The target is the general stress protein CsbD from Methylobacterium.

Target sequence: MSSTTDKIKGLANEAVGNVKQGIGNVTDNDKLKAEGKAQELKGETQKTVGDAKDGVKNAADTVKSKL

Starting binder sequence: DSIDHFSPRVQRAILKVRRIDPRIARRIVRLGKSESPYVADAAKDIAVQVAEHTRGLSPARLRRSMKTVLAILDKYDEADALAKAANQ

Co-folded model of the target and the binder:
């Protein structure tokens, strides 16, 4: 799975999680808030995987250019 | 825009959202037709979540919920833009 695909997946999950938290906050629904937070963290993790893949590529490119 | 492409459950959710705020419903429909399965699935889930969890809210709470949803859809446009760029 490409870094761009991981970022898109992460942003999508983050958006759904934020909607759940937002509605949960307005409706005082603790269960929905908790669900939304878990999905937001999943999305952040997926986005972080995409960023890490970019970081590994950049580091490899830098080492290659110095050698 | 036609919603016949979506499942009956999603269609009912979109129709409920449209009765509340047609602007949000139009954005959900557009994003639900995204070429990215991640963007499309998230849009469908948002429709269901909004329809399900805003039943019976006071007008003030409903307005706040819709304001929150609209603001979050801006992040969603970013994800859709990335998906379109990746598919070129």
């Amino acid at each position: 799975m490409s870094s761009t695909t991981d970022k898109i997946k992460g942003l999508a999950n983050e958006a759904v999680g934020n909607v759940k938290q937002g509605i949960g906050n307005v409706t005082d629904n603790d269960k929905l808030k908790a669900e939304g937070k878990a999905q937001e963290l999943k999305g952040e993790t997926q986005k972080t995987v995409g960023d890490a893949k970019d970081g590994v590529k950049n580091a490899a490119d830098t080492v290659k250019s110095k050698l | 825009d036609s919603i016949d492409h979506f499942s009956p459950r999603v269609q009912r959710a979109i129709l409920k959202v449209r009765r509340i705020d047609p602007r949000i419903a139009r954005r959900i429909v557009r994003l639900g037709k995204s070429e990215s399965p991640y963007v499309a699935d998230a849009a469908k889930d948002i429709a269901v979540q909004v329809a399900e969890h805003t039943r019976g809210l006071s007008p003030a709470r409903l307005r706040r919920s819709m304001k929150t949803v609209l603001a979050i859809l801006d992040k969603y446009d970013e994800a859709d833009a990335l998906a379109k760029a990746a598919n070129q």

All structures and all shifts in binding described here are computed predictions, and none has been checked by measurement.

Round 1 puts phenylalanine in place of His53, which lies in the binder's third helix and rests against target Leu32. The change is predicted to weaken binding greatly, and the starting design remains the parent. The model cannot place this variant on the target with confidence, so no contacts explain the loss. The site may need the smaller size or the polarity of the histidine ring.

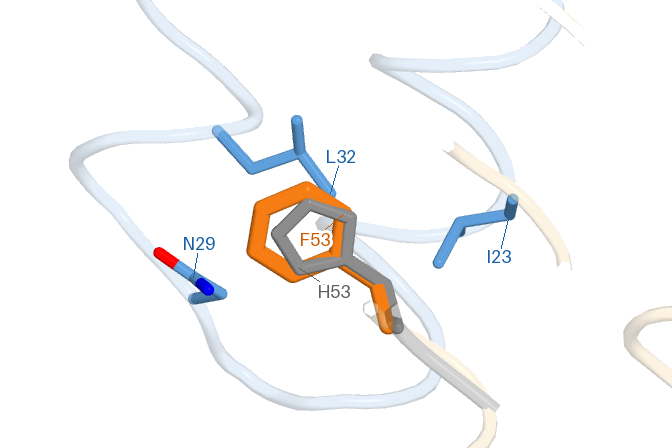
Phenylalanine (orange) in place of binder His53 (gray), with target Ile23, Asn29 and Leu32 in blue. These views use one predicted model apiece and draw its polar contacts as dashes; the discussion ignores those that don't recur across predictions.

Round 2 tries glutamine in place of Tyr38, a third-helix residue that contacts target Thr5 and Lys9. Predicted binding is essentially unchanged, and the parent stays. Gln38 keeps only the Lys9 contact, while binder Leu82 reaches target Thr4, so the aromatic ring appears dispensable.

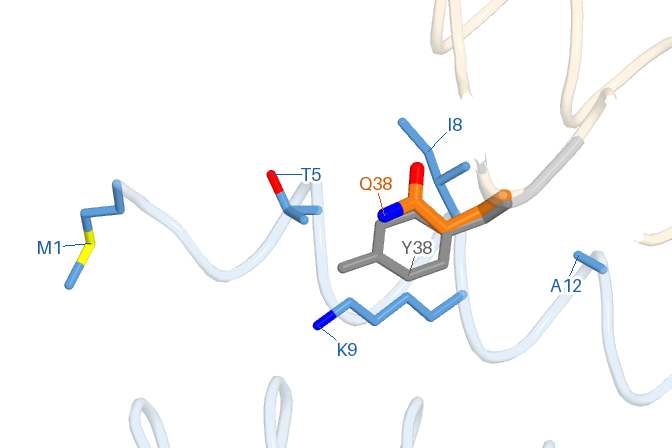
Glutamine in place of binder Tyr38, near target Thr5, Ile8 and Lys9.

Round 3 combines leucine in place of Gln49, which meets target Lys20 from the third helix, with asparagine in place of Ile72, which meets target Ala15, Asn18 and Val19 from the fourth. The pair is predicted to strengthen binding, and this variant becomes the parent. Both new residues keep those contacts, and Asn72 adds a hydrogen bond to target Asn18. Binder Tyr38 and Tyr76 also gain contacts with target Ile8 and Val16, respectively. Leucine may suit the hydrocarbon stem of the lysine, and the hydrogen bond may contribute, but neither change is tested alone.

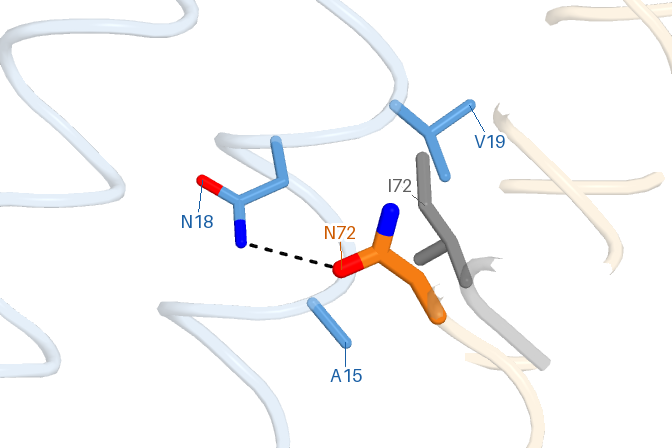
Asparagine in place of binder Ile72, with target Ala15, Asn18 and Val19.

Round 4 introduces arginine in place of Tyr38 and glutamate in place of His53. In the parent, the tyrosine touches target Thr5, Ile8 and Lys9, and the histidine touches target Ile23 and Leu32. The variant is expected to be a weaker binder and is set aside. Arg38 retains only Lys9, bringing two positive charges together, and Glu53 retains only Leu32. Repulsion and lost nonpolar contact could both contribute, even though binder Leu49 now reaches target Val19.

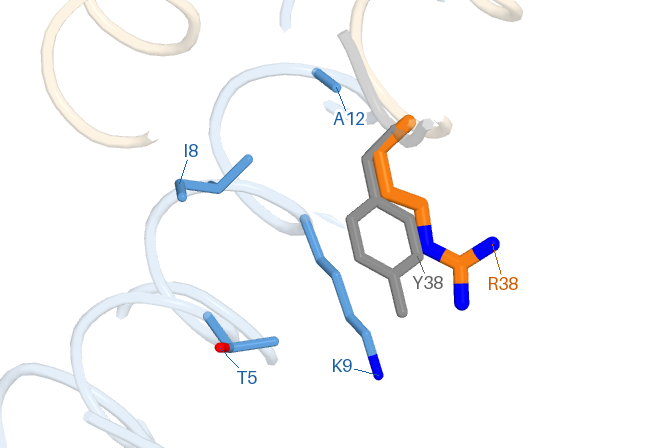
Arginine in place of binder Tyr38, with target Thr5, Ile8, Lys9 and Ala12.

Round 5 puts proline in place of Arg61, a fourth-helix residue that lies against target Val26 and forms a salt bridge with target Asp28. The model finds binding about equally likely, so the parent is kept. Pro61 only grazes Val26 and cannot form the salt bridge, which suggests that this charge pair adds little.

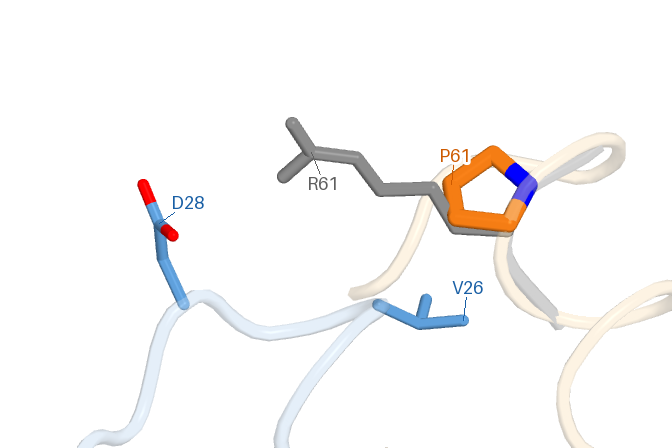
Proline in place of binder Arg61, beside target Val26 and Asp28.

Round 6 tests lysine in place of Arg9, which sits in the binder's first helix and has no lasting contact with the target. The change is expected neither to help nor to hurt and is not retained. Lys9 also stays clear of the target, and keeping the same charge away from the interface probably disturbs little.

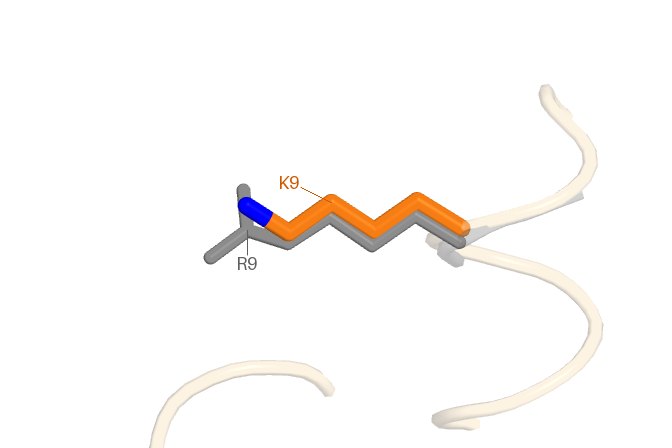
Lysine in place of binder Arg9, with no target residue near enough to show.

Round 7 pairs methionine in place of Ala79, which contacts target Leu11 from the fourth helix, with asparagine in place of Ala86, which brushes target Thr4 near the binder's C-terminus. Predicted binding stays about level, and neither change is kept. Met79 reaches target Ala12 as well as Leu11, and Asn86 settles against Thr4. These gains may be offset elsewhere: binder Ala42 leaves target Ala12, binder Tyr76 leaves target Val16, and binder Asn72 loses its hydrogen bond.

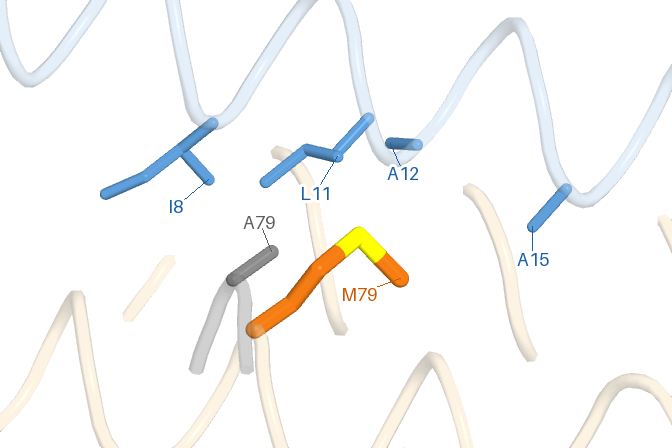
Methionine in place of binder Ala79, with target Ile8, Leu11, Ala12 and Ala15.

Round 8 tries valine in place of Arg61 and isoleucine in place of Asn72. The arginine engages target Val26 and Asp28, while the asparagine touches target Ala15, Asn18 and Val19 and hydrogen-bonds to Asn18. The variant is expected to bind about as well as the parent, which stays. Both polar links disappear, but Val61 still meets Val26 and Ile72 covers the same patch as before. The hydrogen bond therefore seems optional, which hints, without proving it, that Leu49 matters more in round 3.

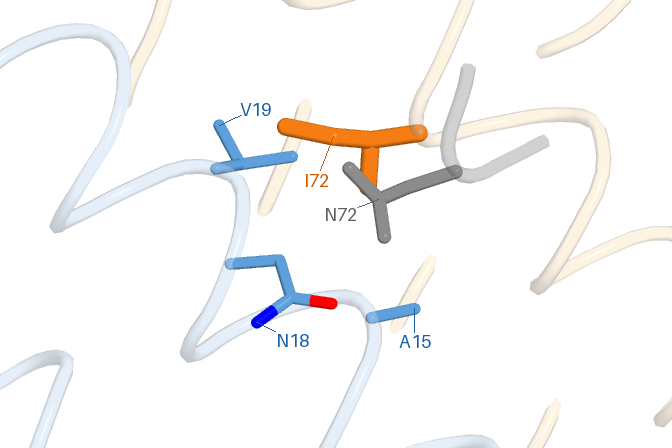
Isoleucine in place of binder Asn72, with target Ala15, Asn18 and Val19.

Round 9 places glutamine in place of Asn72, the hydrogen-bond partner of target Asn18, and threonine in place of Lys75, which touches target Ala15 one helical turn along. No clear shift in binding is predicted, and the parent is unchanged. Gln72 reproduces the contacts of asparagine, hydrogen bond included, and Thr75 touches target Leu11 as well as Ala15. The site apparently accepts either length of amide side chain.

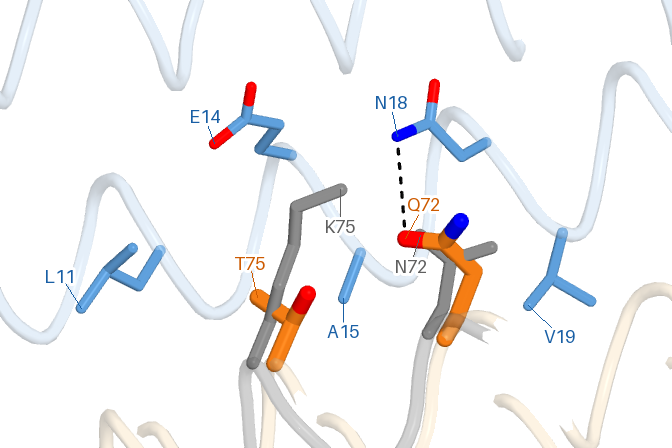
Glutamine and threonine in place of binder Asn72 and Lys75, with target Leu11, Glu14, Ala15, Asn18 and Val19.

Round 10 makes two changes in the fourth helix: valine in place of Ser65, which only skims target Ile23 and Val26, and tyrosine in place of Glu78, which lies against target Leu11. Together they are predicted to boost binding, and both pass into the new parent. Val65 sits firmly against Ile23 and Val26, and Tyr78 keeps the Leu11 contact. Binder Arg61 loses its salt bridge, and binder Tyr76 its packing against target Val16. Each change offers a more hydrophobic surface to nonpolar target residues, a plausible source of the gain, although their shares cannot be separated.

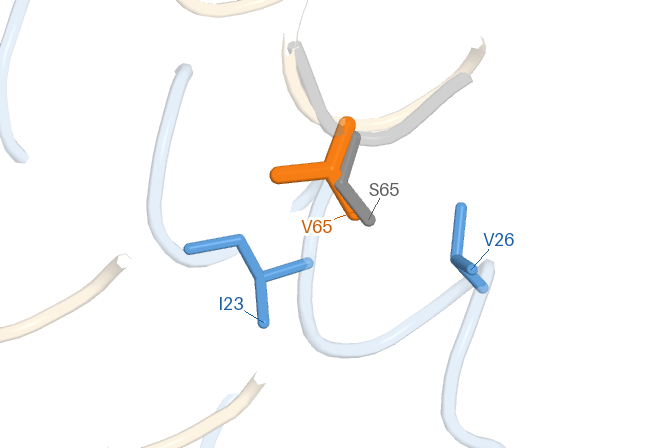
Valine in place of binder Ser65, facing target Ile23 and Val26.

Round 11 puts phenylalanine in place of Leu82, which contacts target Ile8 from late in the fourth helix. The change has little predicted effect and is not carried forward. The ring spans target Thr4, Lys7 and Ile8, and binder Ala83 and Ala86 gain contacts nearby, but binder Lys75 loses a salt bridge with target Glu14. The added contact may be worth little, or that loss may cancel it.

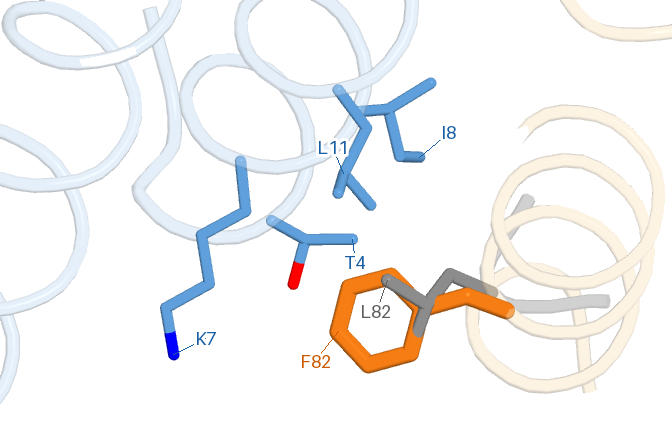
Phenylalanine in place of binder Leu82, with target Thr4, Lys7, Ile8 and Leu11.

Round 12 tests leucine in place of Tyr76, a fourth-helix residue that covers target Ala12 and Ala15 and hydrogen-bonds to the backbone of target Val16. This single change is predicted to strengthen binding greatly, and the variant becomes the parent. Leu76 keeps both alanine contacts without the hydrogen bond, while binder Asp45, Leu57 and Lys75 gain contacts with target Val16, Val26 and Leu11, respectively. The small alanines offer a shallow nonpolar surface, and leucine probably fits it better than a long, polar-tipped ring, letting the helices settle together.

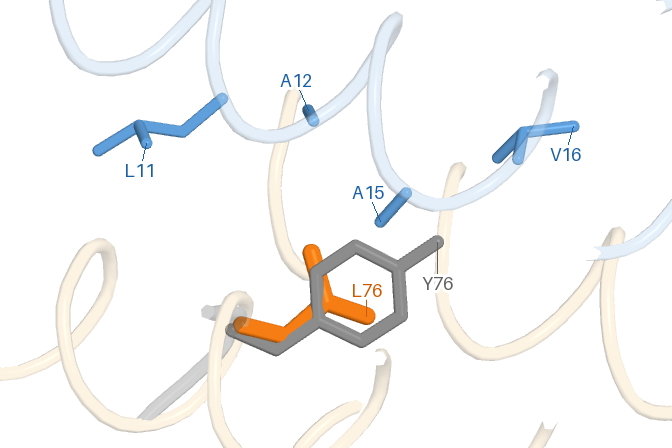
Leucine in place of binder Tyr76, with target Leu11, Ala12, Ala15 and Val16.

Round 13 introduces leucine in place of Ala42, which faces target Ala12 from the third helix, and leucine in place of Val65, which faces target Ile23 and Val26. By the model, this variant is far less likely to bind, and it is dropped. Leu42 extends to target Asn13 and Val16, and Leu65 to target Gly22. Other contacts also form, but binder Asp45 loses target Val16 and binder Asn72 loses target Val19. One or both larger side chains may crowd a close-fitting interface and shift the helices.

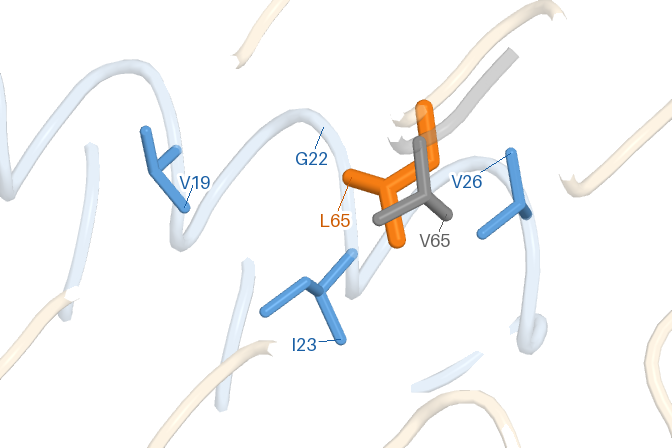
Leucine in place of binder Val65, with target Val19, Gly22, Ile23 and Val26.

Round 14 tries aspartate in place of Ser36, a binder loop residue in marginal contact with target Ile8. Predicted binding is much the same, and the parent stays. Asp36 is just as peripheral, which probably explains why the charge is tolerated, although binder Tyr38 loses its own contact with Ile8.

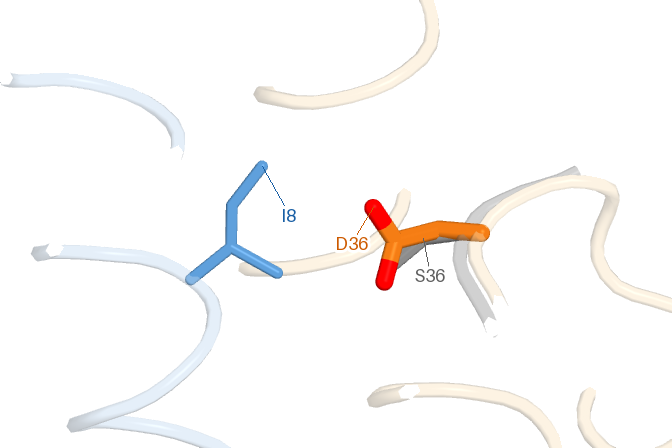
Aspartate in place of binder Ser36, near target Ile8.

Round 15 alters the third helix with methionine in place of Val39, which lightly touches target Ile8 and Ala12, and valine in place of His53, which rests on target Ile23 and Leu32. The combination is expected to hurt binding and is not kept. Met39 makes fuller contact with both its neighbors, while Val53 trades Leu32 for target Thr27. Binder Ala42 loses target Ala12, and binder Lys75 no longer lies against target Glu14 and Ala15. Removing the histidine is a plausible cause, given rounds 1 and 4, but the bulk of methionine may also interfere.

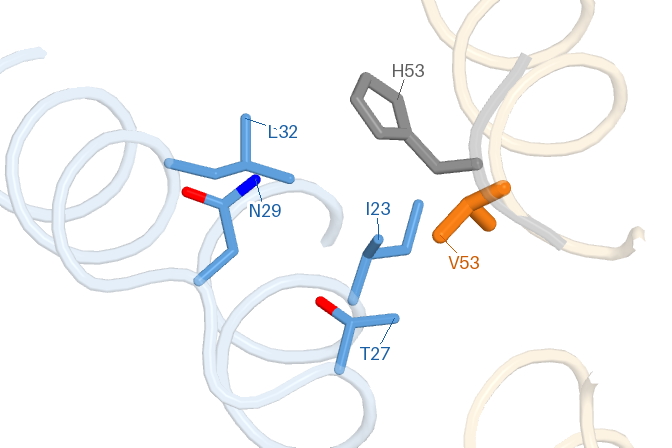
Valine in place of binder His53, with target Ile23, Thr27, Asn29 and Leu32.

Round 16 puts glutamate in place of Leu57, which contacts target Val26 and Thr27 from the loop between the binder's third and fourth helices. The change is predicted to be roughly neutral and is left out. Glu57 keeps only Thr27, and its charge can presumably remain in solvent at this edge of the interface.

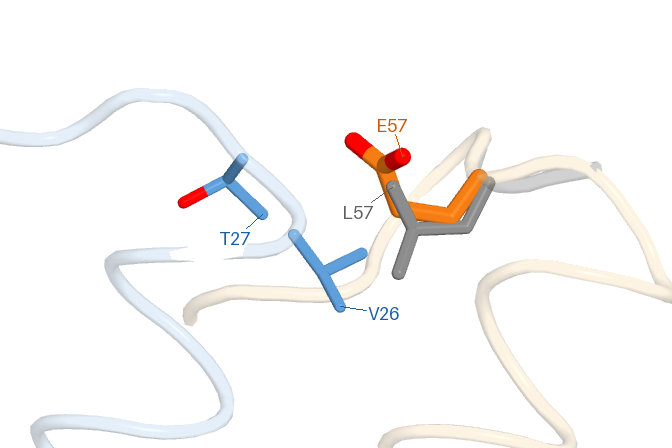
Glutamate in place of binder Leu57, beside target Val26 and Thr27.

Round 17 combines tyrosine in place of Leu49, which lies along target Lys20, with leucine in place of Val65, which meets target Ile23 and Val26. The pair is predicted to diminish binding, so the parent is retained. Tyr49 adds a hydrogen bond to Lys20, Leu65 again reaches target Gly22, and binder Arg61 gains polar links to target Asp28 and the Val26 backbone. These added contacts do not explain the decline. Leu65 is shared with round 13, which points to crowding near the glycine, though it is never tested alone.

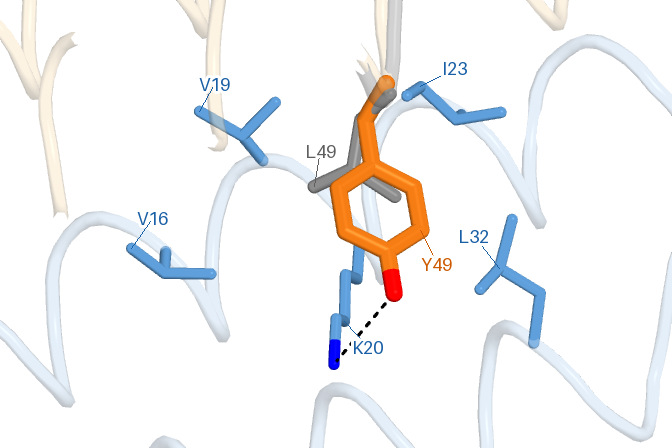
Tyrosine in place of binder Leu49, with target Val16, Val19, Lys20 and Ile23.

Round 18 tests methionine in place of Val50, a third-helix residue just within reach of target Ile23, and methionine in place of Asn72, which contacts target Ala15, Asn18 and Val19. The variant is expected to bind much like the parent and does not replace it. Met50 still only brushes Ile23, and Met72 covers the same patch as asparagine without the hydrogen bond, again suggesting that this bond is dispensable.

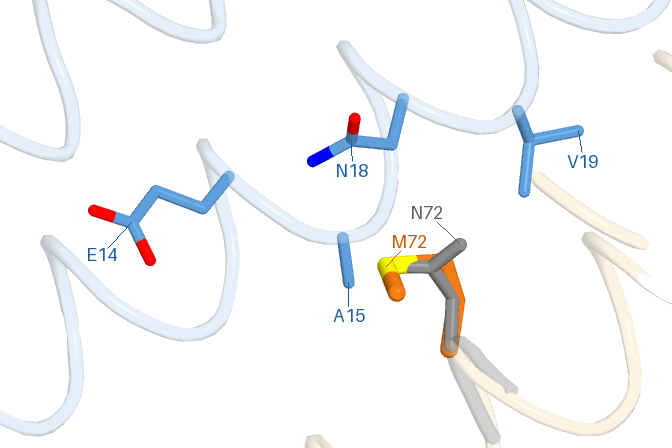
Methionine in place of binder Asn72, with target Glu14, Ala15, Asn18 and Val19.

The best design overall is the parent from round 12, which carries Leu49, Val65, Asn72, Leu76 and Tyr78. It is expected to be a far stronger binder than the starting design, and its interface is modelled with confidence.

Final binder sequence: DSIDHFSPRVQRAILKVRRIDPRIARRIVRLGKSESPYVADAAKDIAVLVAEHTRGLSPARLRRVMKTVLANLDKLDYADALAKAANQ

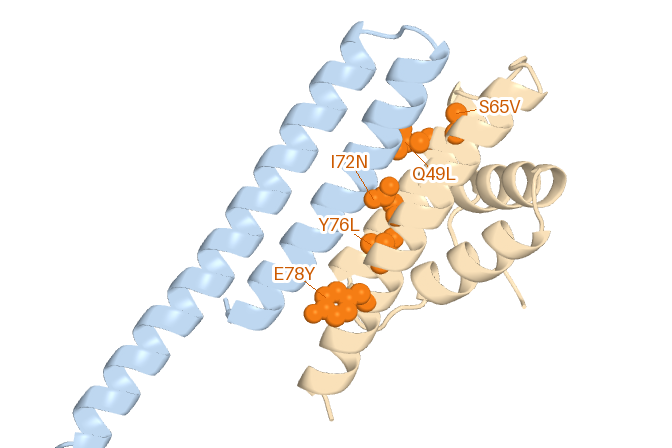
The final complex, with the target in pale blue, the binder in pale orange and the side chains that differ from the start as orange spheres.

The predictions favor a binder whose third and fourth helices fit closely along the target's largely nonpolar helical face, from Ile8 through Leu11, Ala12, Ala15, Val16 and Val19 to Ile23 and Val26. The clearest preferences are at binder position 76, where leucine outperforms tyrosine against the target alanines, and at position 53, where every variant that replaces the histidine beside target Ile23 and Leu32 is predicted to bind more weakly. Binder Leu49 along target Lys20, Val65 against target Ile23 and Val26, and Tyr78 against target Leu11 suggest a wider preference for hydrophobic contact, though each arrives in a paired change. Binder position 72 accepts amide or nonpolar side chains that cover target Ala15, Asn18 and Val19, and positions 36, 57 and 61 tolerate the changes tried.

On the evidence of paired changes, the predictions disfavor extra bulk at binder positions 42 and 65, possibly also at 39 and 49, and a positive charge at position 38 next to target Lys9. Added contacts, hydrogen bonds and salt bridges do not reliably improve predicted binding. The model favors mostly nonpolar side chains sized to the space the target leaves, with binder His53 preserved.